Designing a minibinder against an ABC-type multidrug transporter ATPase subunit

The site on this ABC-type multidrug transport system ATPase subunit posed a mixed chemical problem. Nonpolar side chains from helices and loops lay beside tyrosines, exposed backbone and basic residues, so a binder had to cover greasy surface while accommodating polar groups. All structures and outcomes here were computed, and none was tested experimentally.

Target sequence: MQPDILKVDSVQLSFNDRKILQDVFLQCRRGEIVGLLGRNGSGKSSLLKIIFGSLIPSYKYVSINDEYIYSGYADGRIAYLPQHNYLPHGIKISALARTMIDKLFWEEFADQQIYQKHHHKTVGQLSGGELRMLETLMIIYNKADFILLDEPFTHISPVQTEYFKPVIKACAKRKGIIITDHQYYNVLDVSDKLIVLENGCTKPINHVDELITYHYISGIK

Starting binder sequence: MFSKKVKEIIKIAKEVAARQFGLKPDGVKVKQAVQKSKDKLLVVFLNEKTGEKVIREFDIEED

Backbone model:
């Protein structure tokens, strides 16, 4: 039986007569991590929000197994980690976890050091890095089949990043993941395939050397 | 009549959903909630910005 597939096509988005997205094609299978690369202002976060449904574009086609979905969040099949902090600060972490964490993944989640150390605290008592890690865990252990990660590594330490990579990879065995981050080397490290968003268009990348062509990295001699 | 645990789930889920969508706290409303079984809760939220229904299932921990 083939794994579920999320398809995104024909996305068109404009702000104030400026076209941000014009020709978008992207697929993500359950069991797969798709790295979405692009310069600041290329529309990466806007594309993820459009797939999730929190941003309404001029046009889009989004489907799971060729069944059209208007909004990815509507039936809980797609979960999104936004760039901004989204967890309410006054809520006890154990209460938050009981609400958001899929029961099937509870033991794996509860073994995470952030939860072991802090489950009796409120969200507001966490450091910025700890908060970002908790926010990411709440998304990856959600009931959703597809996970959209918008800059999960940006506010955490290099040590925390290396801890998190295996957790994200293990999640991908059960879910489809689309990930973007400014730290492109971390995206390269976890992704099974890569797509560059440039000039409103998506382009598949077969080799990392193609990133030089898109001016993502300097040529290495 | 929902238990204290179920009311807490609904309150937390509503607050998180609003923040995930980038909406003010009153931008998401609970339209319907149904306890499907001893351990399952179905909630229908309304996204006030788009008019779209958002359906979520939650696990309820046994006492």
């Amino acid at each position: 039986m083939q794994p579920d597939i999320l398809k995104v096509d024909s996305v068109q988005l404009s702000f104030n007569d400026r076209k941000i997205l014009q020709d978008v094609f992207l697929q993500c299978r359950r069991g797969e991590i798709v790295g979405l690369l692009g310069r600041n202002g290329s529309g990466k976060s806007s594309l993820l929000k459009i797939i999730f449904g929190s941003l309404i574009p001029s046009y889009k086609y989004v489907s799971i197994n060729d069944e059209y979905i208007y909004s990815g969040y509507a039936d809980g099949r797609i979960a999104y980690l936004p760039q901004h902090n989204y967890l309410p600060h006054g809520i006890k972490i154990s209460a938050l976890a009981r609400t958001m964490i899929d029961k099937l993944f509870w033991e794996e989640f509860a073994d995470q050091q952030i939860y072991q150390k802090h489950h009796h605290k409120t969200v507001g008592q966490l450091s910025g890095g700890e908060l970002r890690m908790l926010e990411t865990l709440m998304i990856i252990y959600n009931k959703a089949d597809f996970i959209l990660l918008d800059e999960p590594f940006t506010h955490i330490s290099p040590v925390q990043t290396e801890y998190f990579k295996p957790v994200i990879k293990a999640c991908a065995k059960r879910k489809g993941i689309i990930i973007t981050d400014h730290q492109y080397y971390n995206v390269l490290d976890v992704s099974d395939k890569l797509i560059v968003l440039e000039n409103g268009c998506t382009k598949p990348i077969n080799h990392v050397d193609e990133l030089i062509t898109y001016h993502y990295i300097s040529g290495i001699k | 009549m929902f238990s204290k645990k179920v009311k807490e789930i609904i309150k937390i889920a509503k607050e998180v959903a609003a923040r995930q969508f980038g909406l003010k706290p009153d931008g998401v409303k609970v339209k319907q909630a149904v306890q499907k079984s001893k351990d399952k809760l179905l909630v229908v939220f309304l996204n006030e910005k788009t008019g779209e229904k958002v359906i979520r299932e939650f696990d309820i921990e046994e006492d």

The 63-residue starting binder met the target mainly through its first helix and third strand. A script chose the replacements, all in the binder, and each variant was compared with the working design, the best up to that point.

Variant 1. This combined p.Ile12Lys, p.Gln20Arg, p.Glu52Tyr and p.Lys53His. Ile12 had packed against target Ile91, Ala95, Leu96 and Thr99, and Gln20 against target Tyr86. Glu52 had hydrogen-bonded to target Ser71 and Tyr73, while Lys53 grazed target Ala74. Given these replacements, the binder was predicted to bind worse. It docked differently, with Tyr52 and His53 hydrogen-bonding to target Asp23 and Asp9 respectively. Lys12 and Arg20 found no stable partners, suggesting that the helix had lost its anchorage.

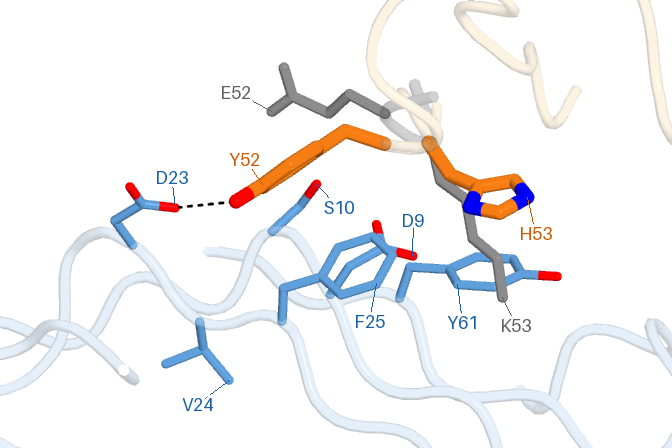
Replacements p.Glu52Tyr and p.Lys53His near target Asp9, Asp23 and Phe25, with the old binder overlaid on the new pose, old side chains gray, new ones orange and target residues blue. Dashes in these pictures mark polar contacts in a single prediction; a bond that most other predictions lack is treated as absent in the text.

Variant 2. The replacement p.Asn47Ser shortened a second-strand residue that had hydrogen-bonded to target Tyr73. Its predicted affinity trailed that of the working design. Serine was probably too short to reach the tyrosine, and despite new contacts from the helix, the backbone bond between binder Ile55 and target Ala74 also disappeared.

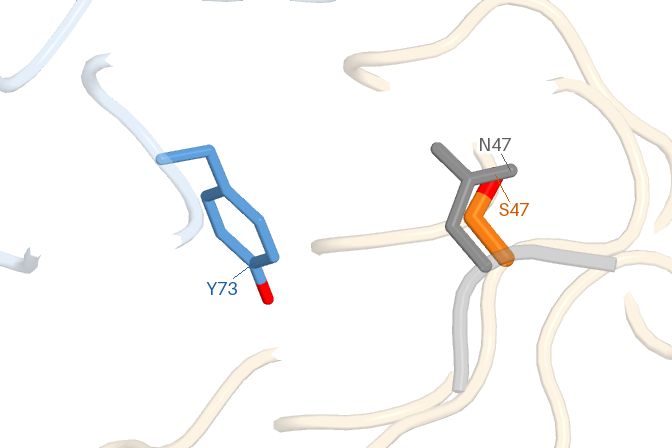
Replacement p.Asn47Ser beside target Tyr73.

Variant 3. With p.Glu61Gln, a loop residue that had only brushed target Arg98 lost its charge. The variant was modelled as an about equally effective binder and was not kept. Gln61 only skimmed target Arg98 and Trp106, so little seemed to have been gained or lost.

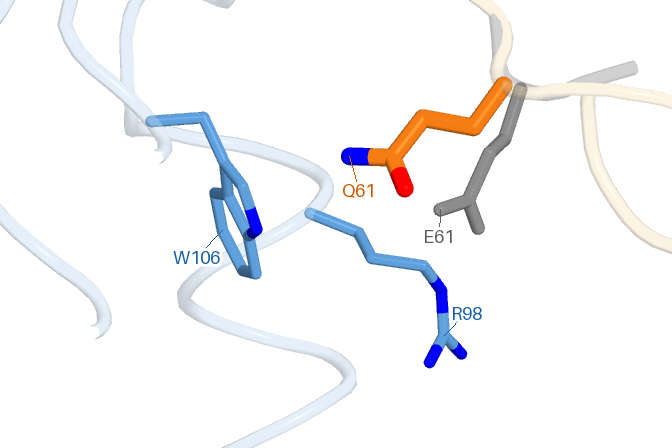
Replacement p.Glu61Gln with target Arg98 and Trp106.

Variant 4. Here p.Gln20Leu, p.Phe21Glu, p.Val44Ile and p.Thr50Asp came together. Gln20 had rested on target Tyr86 and Phe21 on target Phe52 and Tyr73; Val44 had no lasting contact and Thr50 only marginal ones. What they produced was weaker predicted binding. Leu20 added target Pro82, but Glu21 lost target Phe52. A carboxylate among aromatic rings was a plausible cause, though it was not tested alone.

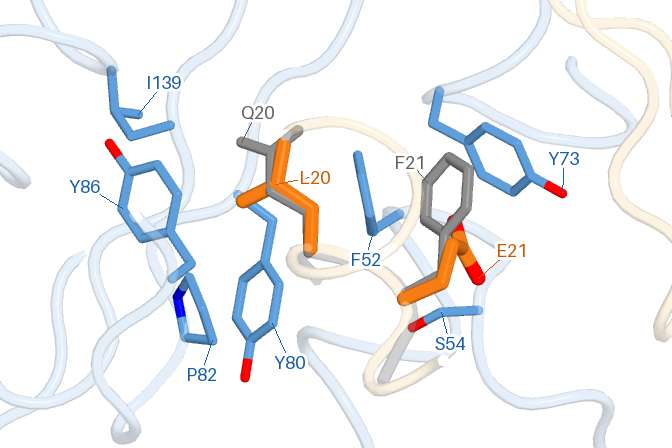
Replacements p.Gln20Leu and p.Phe21Glu among target Phe52, Tyr73, Pro82 and Tyr86.

Variant 5. The replacement p.Ile9Tyr enlarged a helix residue that had lightly touched target Thr99. Computed affinity sank far below that of the working design, and no reliable binding arrangement emerged. The ring may have been too bulky between the helices, or may have disturbed the binder's fold.

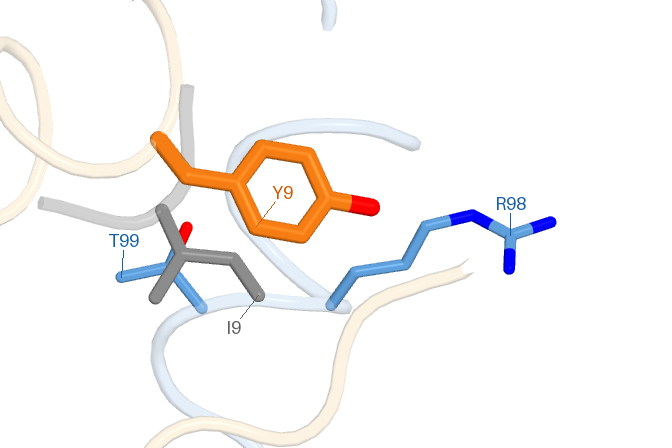
Replacement p.Ile9Tyr near target Arg98 and Thr99.

Variant 6. The binder was altered by p.Glu8His, p.Arg19Tyr, p.Glu52Gln and p.Arg56Lys. Glu8 had formed a salt bridge with target Arg98, and Arg19 had lain against target Tyr86 and Pro88. Glu52 and Arg56 had both hydrogen-bonded to target Tyr73. The modelled grip loosened. Tyr19 packed along target residues 86 to 88, but the salt bridge and both bonds to the tyrosine vanished, losses that together may have outweighed the packing.

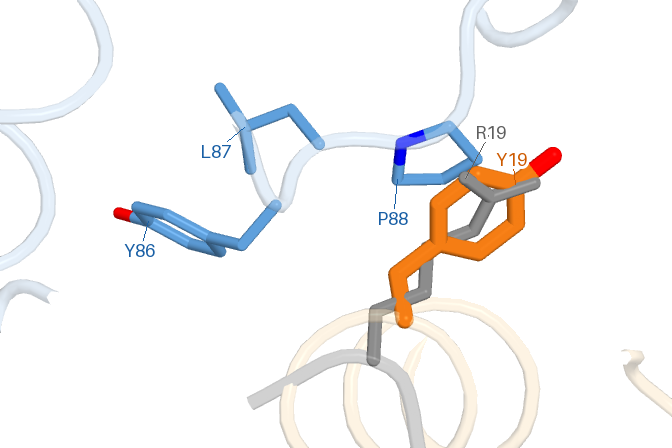
Replacement p.Arg19Tyr against target Tyr86, Leu87 and Pro88.

Variant 7. The replacement p.Lys5Arg changed a helix residue with no persistent target contact. With it, the binder was expected to bind better, and this became the working design. Arg5 hydrogen-bonded to target Thr99 and the backbone of target Ala95. Since the charge was unchanged, the gain probably came from arginine's reach and additional hydrogen-bond donors.

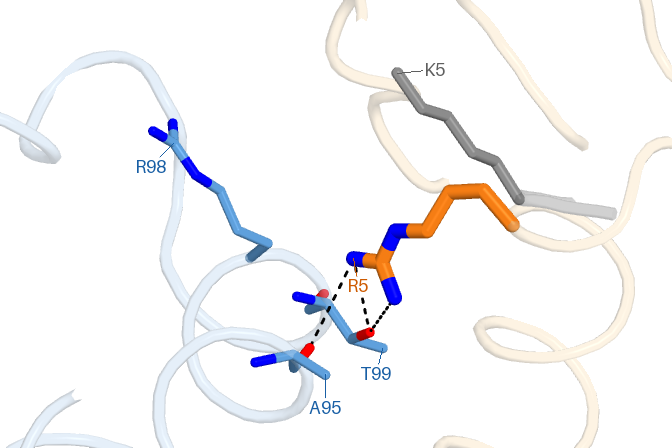
Replacement p.Lys5Arg facing target Ala95, Arg98 and Thr99.

Variant 8. This brought together p.Glu8Lys, p.Ile12Gln, p.Arg19Lys and p.Asp59Tyr. Glu8 had by now only grazed target Ala95, Ile12 occupied the nonpolar patch around target Leu96, Arg19 lay on target Tyr86 and Pro88, and Asp59 paired with target Lys143. Predicted affinity fell far short of the working design's, with no trustworthy placement of the binder. Making position 12 polar and removing a salt bridge could both have contributed.

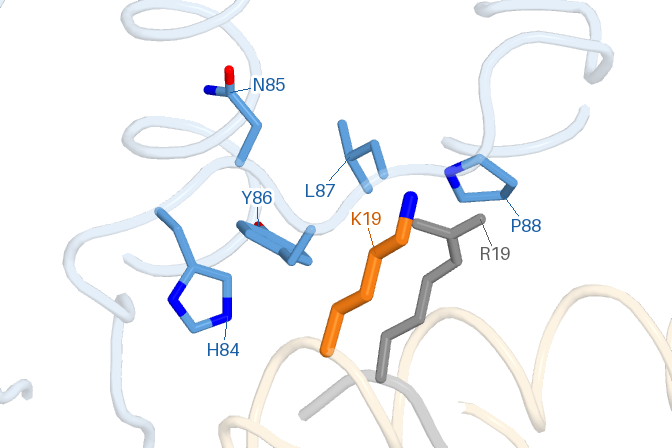
Replacement p.Arg19Lys beside the target loop from His84 to Pro88.

Variant 9. The replacements were p.Arg19Ile, p.Phe21Met, p.Lys40Glu and p.Arg56Asn. Arg19 had covered target Tyr86 and Pro88, Phe21 had leaned on target Tyr73, and Arg56 had bonded to that tyrosine's backbone. Lys40 had sat near the like charges of target Lys103 and Lys143. The variant was computed to be a much weaker binder. Ile19 and Met21 kept their packing partners, but Asn56 lost the backbone bond, and binder Arg5 and Glu52 each lost a hydrogen bond. These scattered losses apparently outweighed any relief of repulsion.

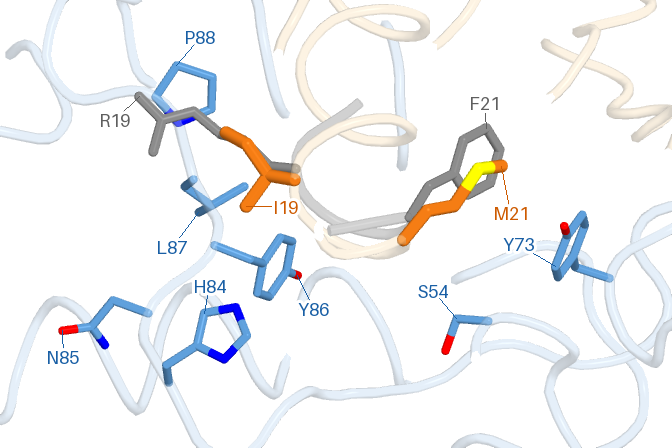
Replacements p.Arg19Ile and p.Phe21Met with target Tyr73, Tyr86 and Pro88.

Variant 10. In p.Glu61Met, the outgoing glutamate had come to rest against target Arg98. The result was tighter predicted binding, and the replacement was carried forward. Met61 packed against target Arg98, Lys103 and Trp106, while binder Arg5 shifted its backbone bond to target Arg98. Methionine probably suited the ring and the aliphatic stems of the basic residues better than glutamine had.

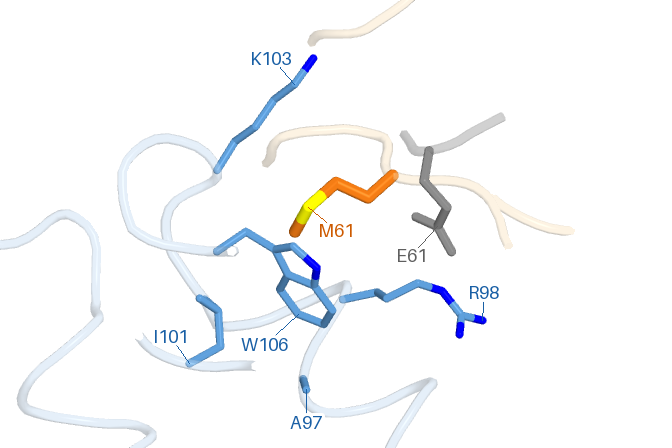
Replacement p.Glu61Met among target Arg98, Lys103 and Trp106.

Variant 11. This joined p.Arg5Lys, p.Thr50Asp, p.Glu52Ser and p.Glu62Asp. Arg5 had hydrogen-bonded to target Arg98 and Thr99, and Glu52 to target Ser71 and Tyr73; Thr50 and Glu62 were peripheral. Expected affinity dropped below that of the working design. Lys5 held no contact, and Ser52 kept only the tyrosine bond. Undoing the earlier arginine gain likely explained part of the decline.

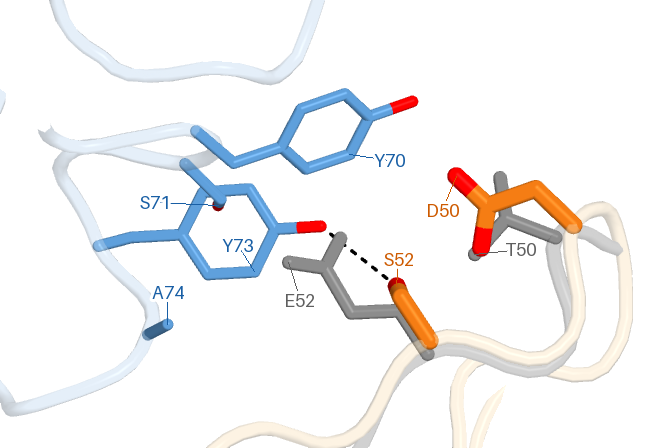
Replacements p.Glu52Ser and p.Thr50Asp near target Ser71 and Tyr73.

Variant 12. The binder received p.Arg19Gly, p.Phe21Leu, p.Gln32Lys and p.Met61Asp. Arg19 had contacted target Tyr86 and Pro88, Phe21 target Phe52 and Tyr73, and Met61 target Arg98, Lys103 and Trp106; Gln32 had no regular partner. The predicted grip tightened, and all four entered the working design. Asp61 formed a salt bridge and a backbone hydrogen bond with target Arg98, and Leu21 added target Ser54. Gly19 made little contact, while binder Ile12 reached target Met100. Charge pairing and closer seating may both have helped, but no replacement was isolated.

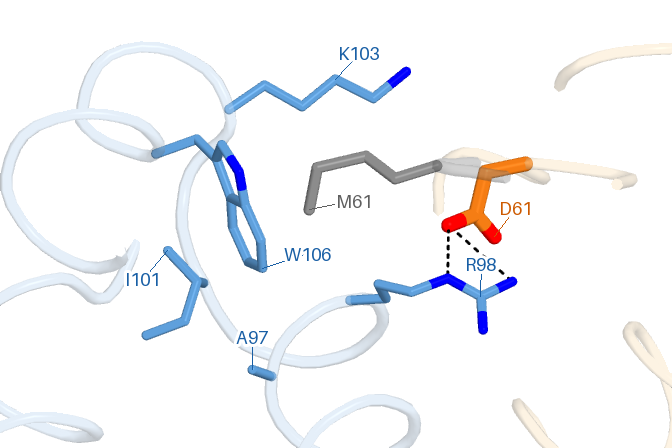
Replacement p.Met61Asp with target Arg98, Lys103 and Trp106.

Variant 13. The replacement p.Lys53Glu reversed the charge of a strand residue without a settled target contact. The binder was predicted to bind much as before, and the change was dropped. Glu53 also lacked a partner, which probably explained the indifference.

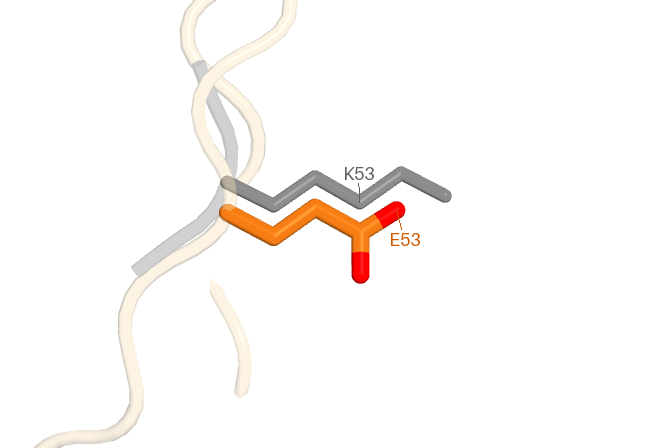
Replacement p.Lys53Glu, with no target residue near enough to draw.

Variant 14. With p.Glu15Met, a helix residue lying against target Pro88 became nonpolar. Its computed affinity roughly equalled that of the working design, which was retained. Met15 touched the same proline, suggesting that either side chain could supply this packing.

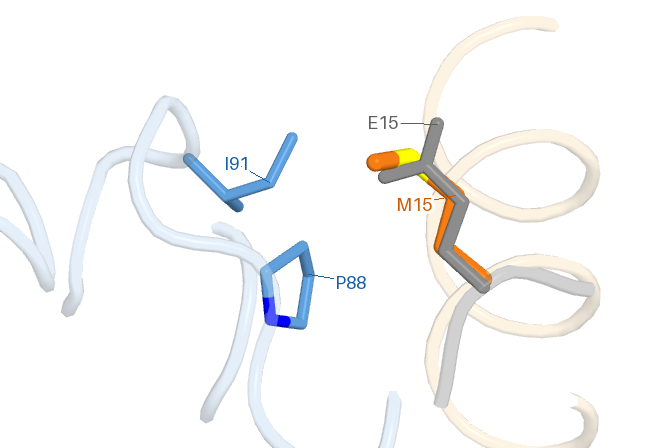
Replacement p.Glu15Met beside target Pro88 and Ile91.

Variant 15. The replacement p.Ile12Lys was made alone, where isoleucine had nestled among target Ile91, Ala95, Leu96, Thr99 and Met100. The variant was modelled as a far weaker binder, and its position on the target was uncertain. Burying a charge in this largely nonpolar patch was the likely cost.

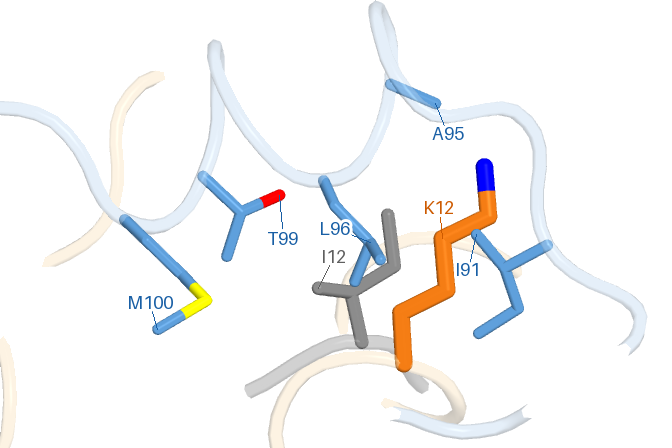
Replacement p.Ile12Lys with target Ile91, Ala95, Leu96, Thr99 and Met100.

Variant 16. This combined p.Glu15Met, p.Ala17Leu, p.Glu52Val and p.Glu57Tyr. Glu15 had touched target Pro88 and Ala17 target Tyr73; Glu52 had hydrogen-bonded to target Ser71, and Glu57 had brushed target Lys143. They yielded tighter predicted binding and were carried forward. Met15 added target Ile91, Val52 packed against target Ser71 and Tyr73, and Tyr57 made a backbone bond with target Lys143. Leu17 made little contact, but binder Asn47 regained its bond to target Tyr73. Because Met15 alone had been neutral, the gain probably required at least one of the others.

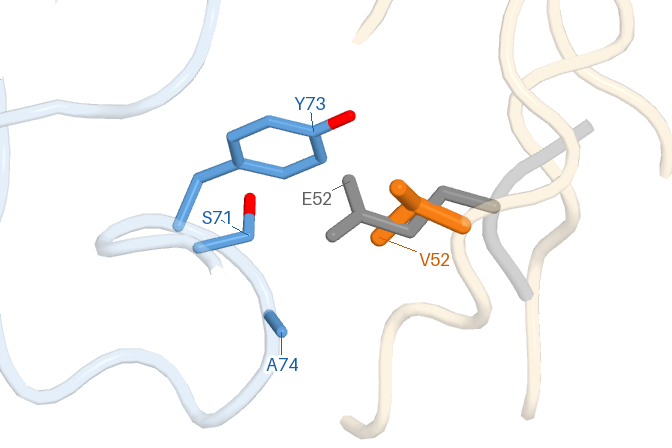
Replacement p.Glu52Val against target Ser71, Tyr73 and Ala74.

Variant 17. The replacement p.Phe45Tyr added a hydroxyl to a second-strand residue with no sustained target contact. Predicted affinity stayed about level, so the working design stood. Tyr45 likewise remained off the interface, and the loss of contact between binder Ile12 and target Met100 had no evident cost.

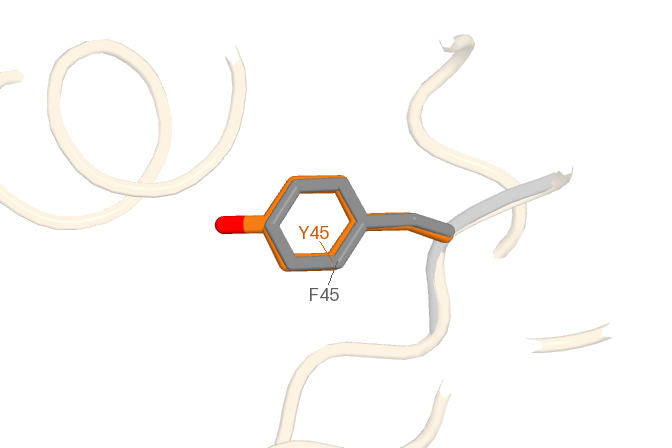
Replacement p.Phe45Tyr, with no target residue within drawing distance.

Variant 18. The binder was altered by p.Ile12Arg, where isoleucine had filled the patch around target Leu96 and Met100. Its modelled grip loosened. Arg12 kept some packing and hydrogen-bonded to target Thr99, but lost target Leu96 and Met100, while binder Arg5 lost its bonds. Arginine seemed to fill the patch poorly and to compete with Arg5 for the threonine.

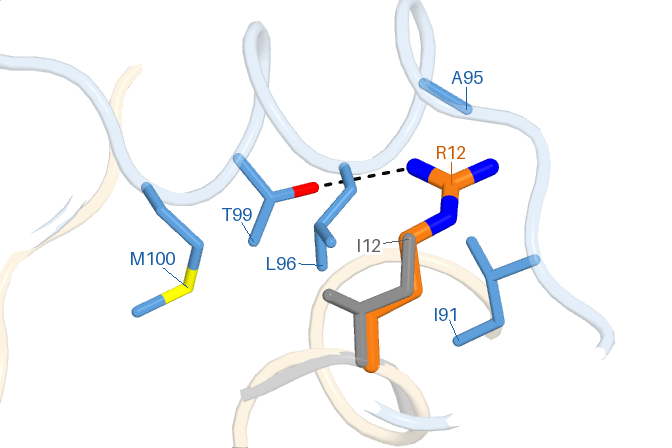
Replacement p.Ile12Arg among target Ile91, Ala95, Leu96, Thr99 and Met100.

The best design overall was variant 16, which built on variants 7, 10 and 12. Its interface was modelled with confidence, and its predicted binding far exceeded that of the starting binder.

Final binder sequence: MFSKRVKEIIKIAKMVLAGQLGLKPDGVKVKKAVQKSKDKLLVVFLNEKTGVKVIRYFDIDED

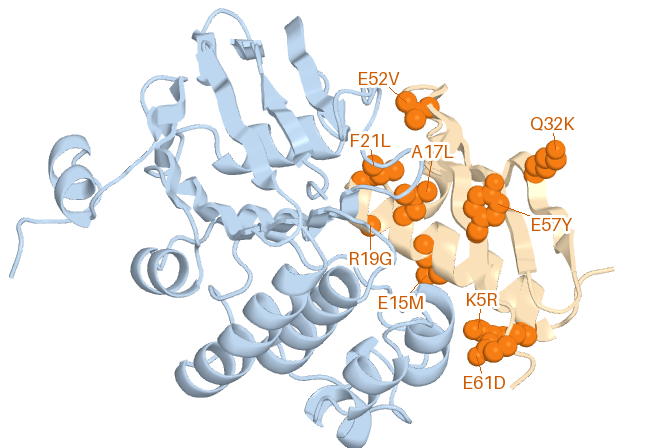
The final complex, with the target pale blue, the binder pale orange and side chains that differ from the start as orange spheres.

The predictions favored a nonpolar helix face, centered on binder Ile12 against target Ile91, Ala95, Leu96, Thr99 and Met100. Binder Val16 extended it to target Tyr86 and Pro88, and Leu21 to target Phe52 and Tyr73. Around this core they favored arginine at binder position 5, bonding to target Thr99 and nearby backbone, and a side chain at 61 that engaged target Arg98, by methionine packing or, within a combined variant, aspartate pairing.

Target Tyr73 was best served by hydrogen bonds from binder Asn47 and Arg56, with valines at 52 and 54 packed against it. The binder's third strand also offered backbone bonds to target Ala74 and Lys143, and Asp59 paired with that lysine, although these were not tested singly. Binder positions 15, 45 and 53 tolerated the replacements tried. The predictions argued against a basic residue at 12, tyrosine at 9, serine at 47 and, less certainly, an acid at 21 or a shorter side chain at 56.